# Fitting a nanobody to a helix of a GntR regulator

Let's begin with an aspartate. It sits on a loop of our target, a GntR family DNA-binding transcriptional regulator from Alphaproteobacteria, just ahead of a helix rich in alanine and glycine. Every structure and binding effect I describe is computed, not measured.

Here is the target: MPGPPDIPPSAPDAPAAGDGLSRGEAVYQGLKSGILHHRFRMGDPLREEDVASWFGASRAPARDALKRLETEGLVERIGRKYAVRNYSYDEILVTYRMRAALEHLSVEFAILRADDAGIAALGAELAAQKAVLGNASRGEFSDLDARFHLALARLSGNDMLLRETETIINRARLIRSNELDKDNGPQAAYADHCRIHAALLRRDADTAKAELNYHYATTVRLHETRSADALGARS

And here is the starting nanobody: EVQLVESGGGLVQPGGSLTLSCAASGFTSSNPHMAWYRQAPGKKRELVAFISGVGYTVYMDSVKGRFTISRDNAKNSVYLQMNSLRAEDTAVYYCAAGNEDTYRSSWGQGTLVTVSS

The predicted pose of the binder on its target:
Amino acid sequence: MPGPPDIPPSAPDAPAAGDGLSRGEAVYQGLKSGILHHRFRMGDPLREEDVASWFGASRAPARDALKRLETEGLVERIGRKYAVRNYSYDEILVTYRMRAALEHLSVEFAILRADDAGIAALGAELAAQKAVLGNASRGEFSDLDARFHLALARLSGNDMLLRETETIINRARLIRSNELDKDNGPQAAYADHCRIHAALLRRDADTAKAELNYHYATTVRLHETRSADALGARS
Amino acid sequence: EVQLVESGGGLVQPGGSLTLSCAASGFTSSNPHMAWYRQAPGKKRELVAFISGVGYTVYMDSVKGRFTISRDNAKNSVYLQMNSLRAEDTAVYYCAAGNEDTYRSSWGQGTLVTVSS
């Protein structure tokens, strides 16, 4: 049994419409948050009527939110139905290679152009991560993890690079979060982030890039293992 | 336009103390990160101390335990308490400030600190 949706998954926590968001924007943000925080698994169906019901909206804003998420690579359309996007192993590898390329550019531009205080400011994100180690949900740490990587992209001084990096990071969050439920991932990720930051403070581009590659490799290896296990289980 | 005004520099004997002050104005966001840099003759400008809008601090190794950075968020001001001053602390000290999502800081004109007997 795929288990979960004969009782709809708990509706994702959404900002209330009174938070200055339109009903359509509230649906989009709530659904995106639910996807990124593991309220849904890859491949789970997302029916327009269910989404509308969860957020107290009509079907039009629900459909528009789903289309927007499809464009962002978090949702896919199979025929007339929407589902949380299911990334194949090959697509996972390409996603992480694209992420590495974008974040390597962020490292290069940050070291060339950012002042020392800008690079030091990444430490505030690390302090926030440290403060929640041992007590945070995986969703809380996933948000802080994304904030660190986006802050690095901001140091590049390039809004286009920042926007592309955000898109790729959200895809990686969908992919990675299924794996972190089973590991001491937050502690390991925090340690990785500290090493990346230390290299940036030294303006050591080669080390910062290598630490980023190491940071991704653990997630990629877990997906390789899962894929090999699935293939072997029915041989 | 962002403006940063430093004060508090001067001549101090080794082992003495000074407090540097910097008032920032013109930021559109609340609680910018703030920092002190210094530049000694013939040397590159270096970060001395940093404080984020939420109070996270960083110090260069040679000043840890001797210098303390603090901020007054209501005034967008930053302070550097410098104790146990040494000759190698002689430099022009610059205040810098910026938002956490920018890659460059705005700078003041600097204040001279001389540590000499």

Numbering runs sequentially along each chain, with no antibody scheme. The binder's framework residues Tyr37 and Leu47 meet target Asp116 and Ala117, while Phe50 and Tyr56 of CDR2 lie along the helix. In CDR3, Tyr103 rests around target Leu155, and Ser105 hydrogen-bonds to our aspartate, Asp115. Each trial edits the best design so far, the current lead.

## Trial 1: S52T, Y56I, Y103F, S105L

The predicted effect of S52T, Y56I, Y103F and S105L together is strongly unfavorable for binding. The binder gives up Tyr56's ring on the helix and Ser105's hydroxyl at target Asp115, and can no longer be placed reliably. We cannot blame any one edit.

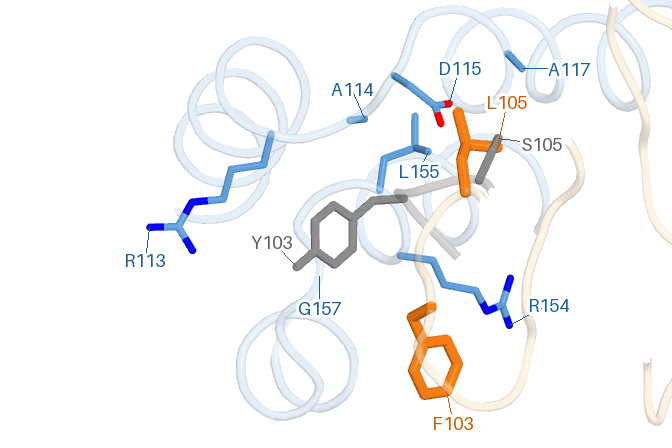
Y103F and S105L are overlaid on the earlier pose near target Asp115 and Leu155, with old side chains gray, new ones orange and target residues blue. In every panel, a dashed line is a polar contact in that particular model; the discussion ignores those that don't recur across predictions.

## Trial 2: Y56N

The Y56N variant's affinity is estimated to be far below the current lead's. Binder Tyr56 covers target Gly123, Ala124 and Ala127; with asparagine, no dependable pose emerges. Such small residues leave a shallow surface, which probably suits a broad ring better than a short amide.

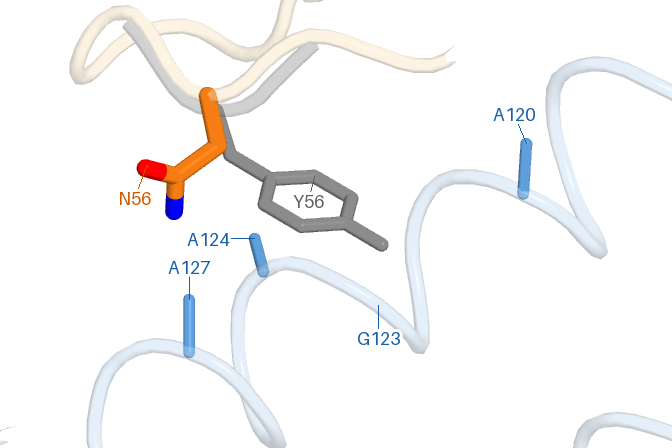
Y56N is overlaid on the earlier pose beside target Gly123, Ala124 and Ala127.

## Trial 3: G98L, N99D, R104K, S105T

Grafting G98L, N99D, R104K and S105T onto the current lead loosens its predicted grip. In CDR3, Gly98 and Asn99 have no stable partners, Arg104 grazes target Arg113 and Asp115, and Ser105 bonds to Asp115. Disturbing that serine is a plausible cause, but the edits come together and the new pose is uncertain.

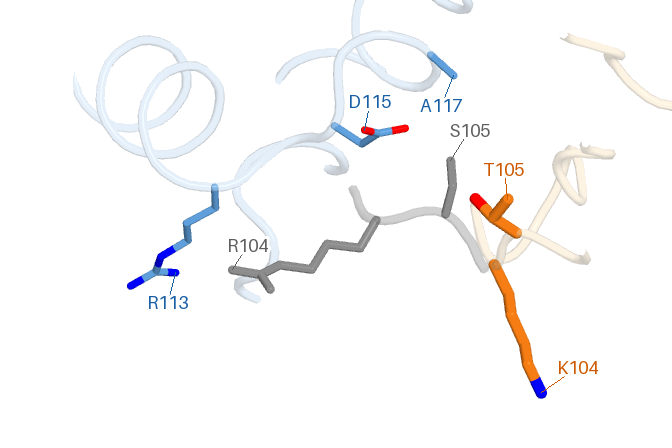
S105T and R104K appear with target Arg113, Asp115 and Ala117.

## Trial 4: D101N

Under D101N, predicted binding is far better. Asp101 in CDR3 only brushes target Arg154, and the asparagine makes no lasting contact. The edit removes a negative charge while keeping the shape, but the contacts don't explain the gain. We carry D101N forward.

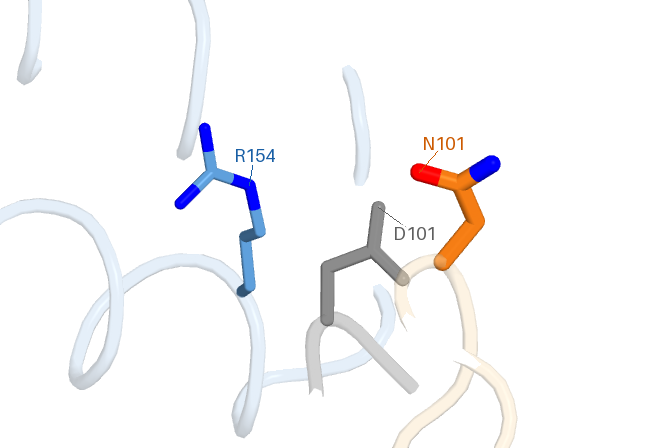
D101N appears with target Arg154.

## Trial 5: S105T

For S105T, the computed effect on binding is strongly unfavorable. Binder Ser105 bonds to target Asp115 through both backbone and side chain. Threonine keeps a hydroxyl, yet the variant finds no convincing pose, so its extra methyl may upset that close arrangement.

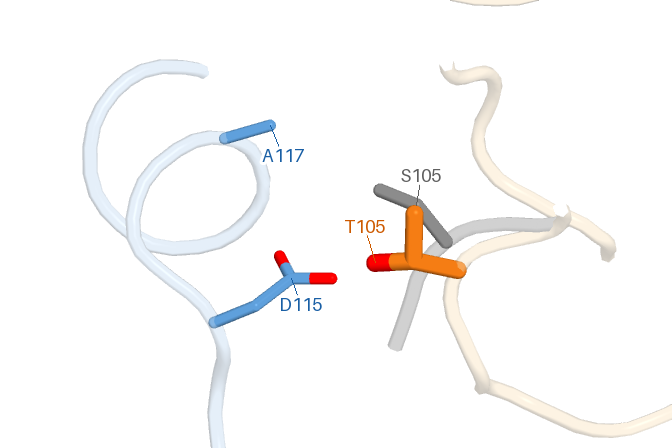
S105T is overlaid on the earlier pose near target Asp115 and Ala117.

## Trial 6: S52T

The S52T variant's estimated affinity is much lower than the current lead's. Ser52 in CDR2 just reaches target Ala124, and with threonine the binder's placement becomes unclear. Perhaps there is little room here for a branched side chain.

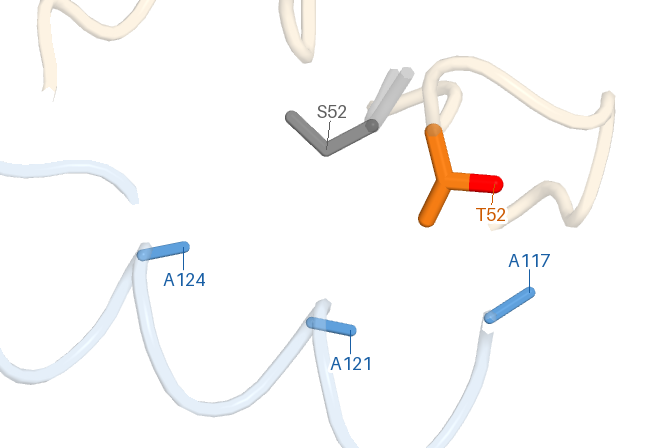
S52T appears with target Ala117, Ala121 and Ala124.

## Trial 7: V54I, Y56E, Y103F, S105L

Adding V54I, Y56E, Y103F and S105L greatly weakens the modelled grip. Binder Val54 has no regular contact to lose, but the other three positions all engage the target. A glutamate facing the nonpolar patch around target Ala124 looks costly, though we have neither a trustworthy pose nor that edit alone.

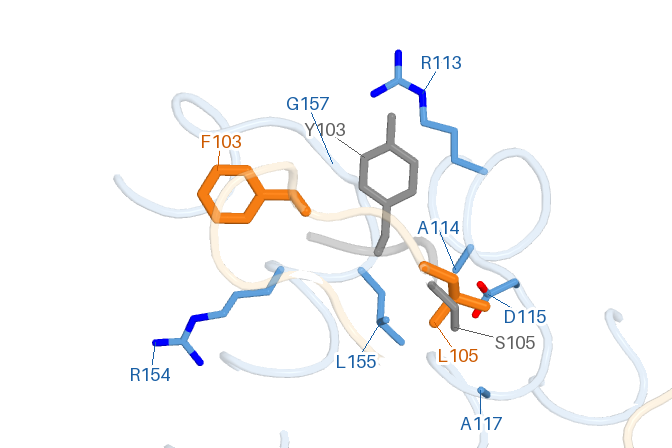
Y103F and S105L are overlaid on the earlier pose near target Arg113, Asp115 and Leu155.

## Trial 8: S52I

With S52I, binding is predicted to be far worse. Serine's light contact with target Ala124 gives way to an unresolved pose. Isoleucine, like threonine, branches next to the backbone, which supports the idea of crowding.

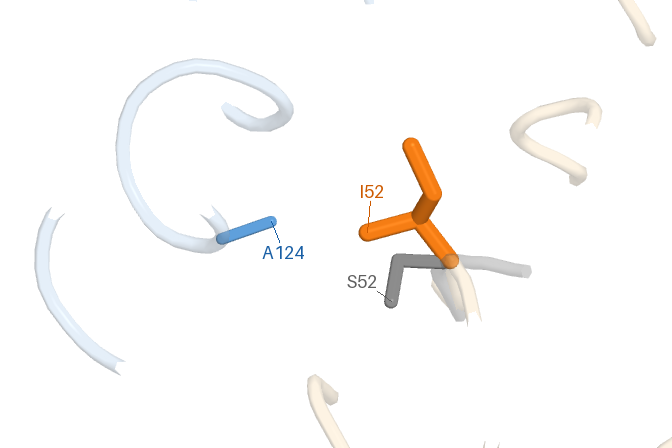
S52I is overlaid on the earlier pose beside target Ala124.

## Trial 9: S105L

S105L alone comes out as strongly unfavorable for predicted binding. Leucine's side chain cannot hydrogen-bond to target Asp115, and the variant has no reliable placement. The current lead seems to depend on the serine's bonds.

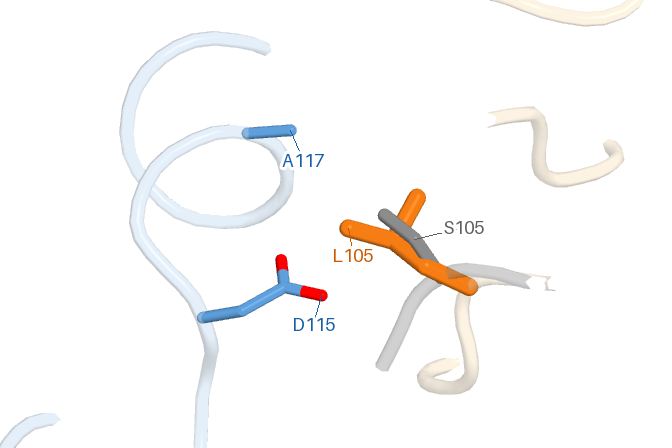
S105L is overlaid on the earlier pose beside target Asp115 and Ala117.

## Trial 10: F50M, S52I, Y103F, R104W

With F50M, S52I, Y103F and R104W, estimated affinity falls far below the current lead's. Beforehand, binder Phe50 covers target Ala117, Ala120 and Ala121, and binder Arg104 bonds to the backbone of target Arg113. Afterward, the pose is uncertain. S52I is damaging by itself, so we learn little about its companions.

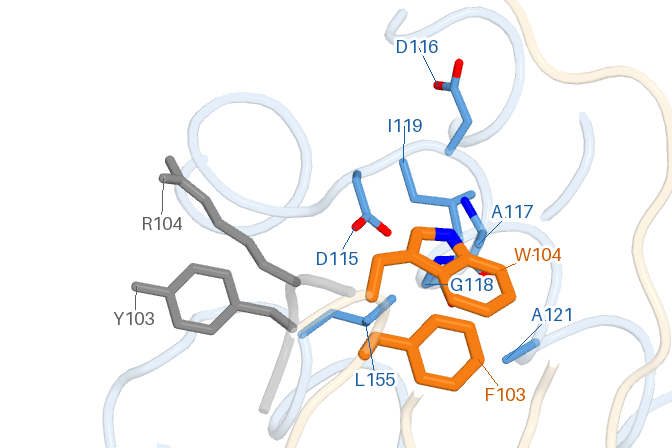
Y103F and R104W are overlaid on the earlier pose near target Asp115, Gly118 and Leu155.

## Trial 11: Y56E, Y103F, R104A, S105L

Putting Y56E, Y103F, R104A and S105L into the current lead sharply loosens its computed grip. The edits remove a ring from the helix face, along with side chains that bond to target Arg113 and Asp115. No clear pose remains, and we cannot separate the losses.

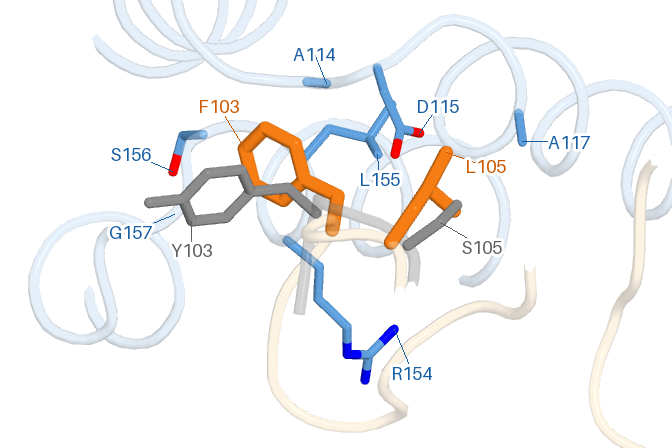
Y103F and S105L are overlaid on the earlier pose near target Asp115, Arg154 and Leu155.

## Trial 12: Y56F

Under Y56F, modelled binding is far worse. Phenylalanine still lies against target Gly123, Ala124 and Ala127, so the contacts don't account for the drop. Tyrosine's hydroxyl apparently matters as well as its ring.

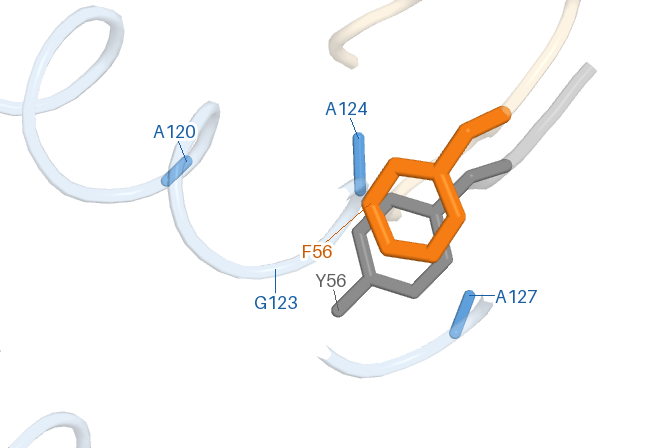
Y56F appears with target Gly123, Ala124 and Ala127.

## Trial 13: A35K

The predicted effect of A35K is strongly unfavorable. Ala35 in CDR1 sits just within reach of target Ala117, and the lysine variant cannot be positioned with confidence. A long, charged side chain probably fits poorly against that methyl group.

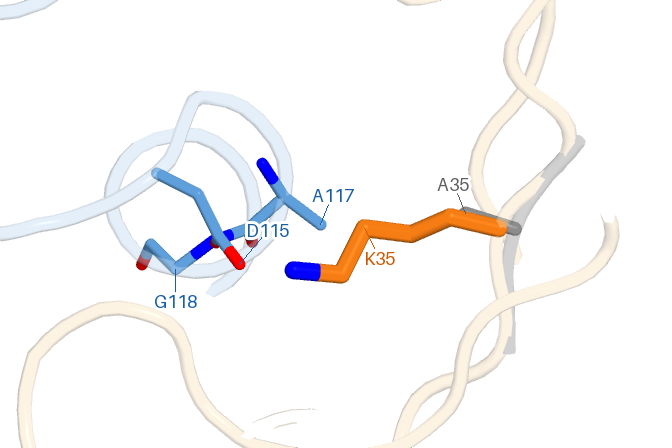
A35K is overlaid on the earlier pose near target Asp115, Ala117 and Gly118.

## Trial 14: G98L

The G98L variant's affinity is estimated to be higher than the current lead's. Where glycine has no steady partner, binder Leu98 rests against target Ala117, plausibly filling a gap with nonpolar surface. The same edit was part of trial 3, so a losing combination can contain a useful change.

Other contacts shift too. Binder Tyr37 gains a hydrogen bond to target Asp115, the backbone of binder Glu100 bonds to target Arg154, and binder Asn101 meets target Leu162. Binder Tyr103 leaves target Arg113 and Ala114 and loses its backbone bond to Asp115. We keep G98L alongside D101N.

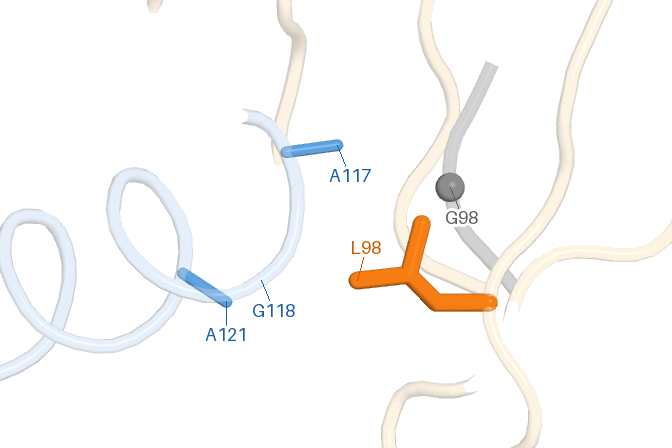
G98L appears with target Ala117, Gly118 and Ala121.

## Trial 15: V54D, V58L, Y103V, S105L

Grafting V54D, V58L, Y103V and S105L onto the current lead improves its predicted grip. In CDR2, position 54 still has no steady contact, while Leu58 lies against target Ala120 and Leu201, where valine only grazed Ala120. Binder Val103 keeps tyrosine's contacts with target Arg154 and Leu155 but gives up Gly118, Ala121 and Ala151. Binder Leu105 trades a hydrogen bond for packing against target Asp115 and Ala117.

Meanwhile, binder Leu98 moves from target Ala117 to Gly118, binder Leu47 also leaves Ala117, and binder Glu100 loses its backbone bond.

Why is S105L tolerated now, after trial 9? Possibly Leu98 and the smaller Val103 reshape its surroundings. No single edit can take the credit, and all four go forward.

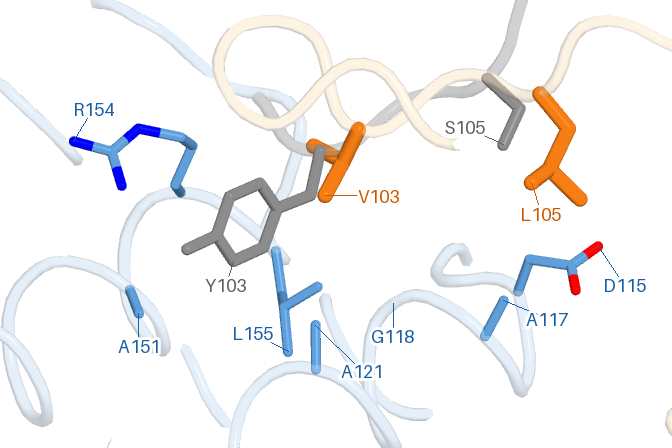
Y103V and S105L appear with target Asp115, Ala117, Arg154 and Leu155.

## Trial 16: N101F

Under N101F, predicted binding is about the same. Asparagine and phenylalanine both merely skim target Arg154, so the ring seems to find nothing more to hold. The binder keeps Asn101.

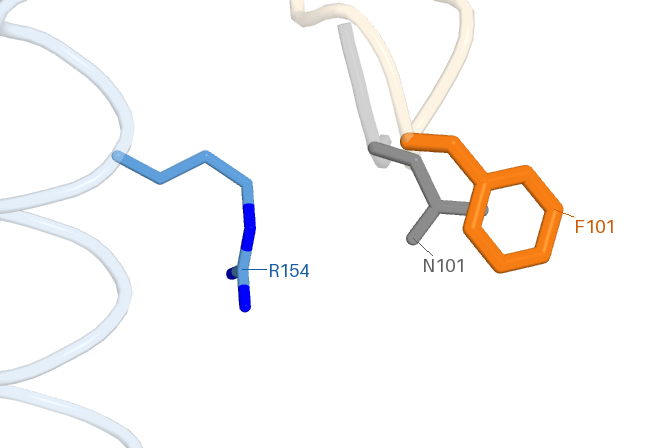
N101F appears with target Arg154.

## What this target wants

The best design carries V54D, V58L, G98L, D101N, Y103V and S105L. It is predicted to bind far better than the start, with a confidently modelled interface.

Here is its sequence: EVQLVESGGGLVQPGGSLTLSCAASGFTSSNPHMAWYRQAPGKKRELVAFISGDGYTLYMDSVKGRFTISRDNAKNSVYLQMNSLRAEDTAVYYCAALNENTVRLSWGQGTLVTVSS

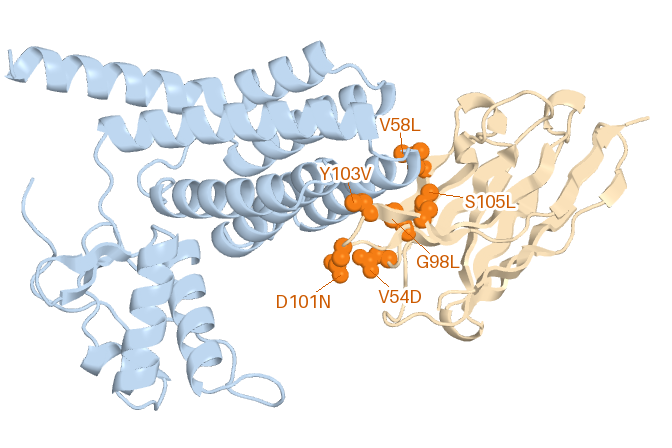
The final complex shows the target in pale blue and the binder in pale orange, with side chains changed from the start as orange spheres.

The predictions favor aromatic side chains over the helix's small residues: binder Phe50 on target Ala117, Ala120 and Ala121, and specifically tyrosine at binder position 56, on target Gly123, Ala124 and Ala127. At the start of the helix, binder Tyr37 hydrogen-bonds to the backbone of target Ala117, and binder Leu47 meets target Asp116.

Around that core they favor aliphatic packing from binder Leu98 and, as a group, Leu58, Val103 and Leu105, with a neutral residue at 101. They argue against branching at binder position 52, lysine at 35 and replacing Tyr56. Opposite target Asp115, the choice depends on context: serine is favored in the earlier CDR3, and leucine is accommodated only in the company of other edits.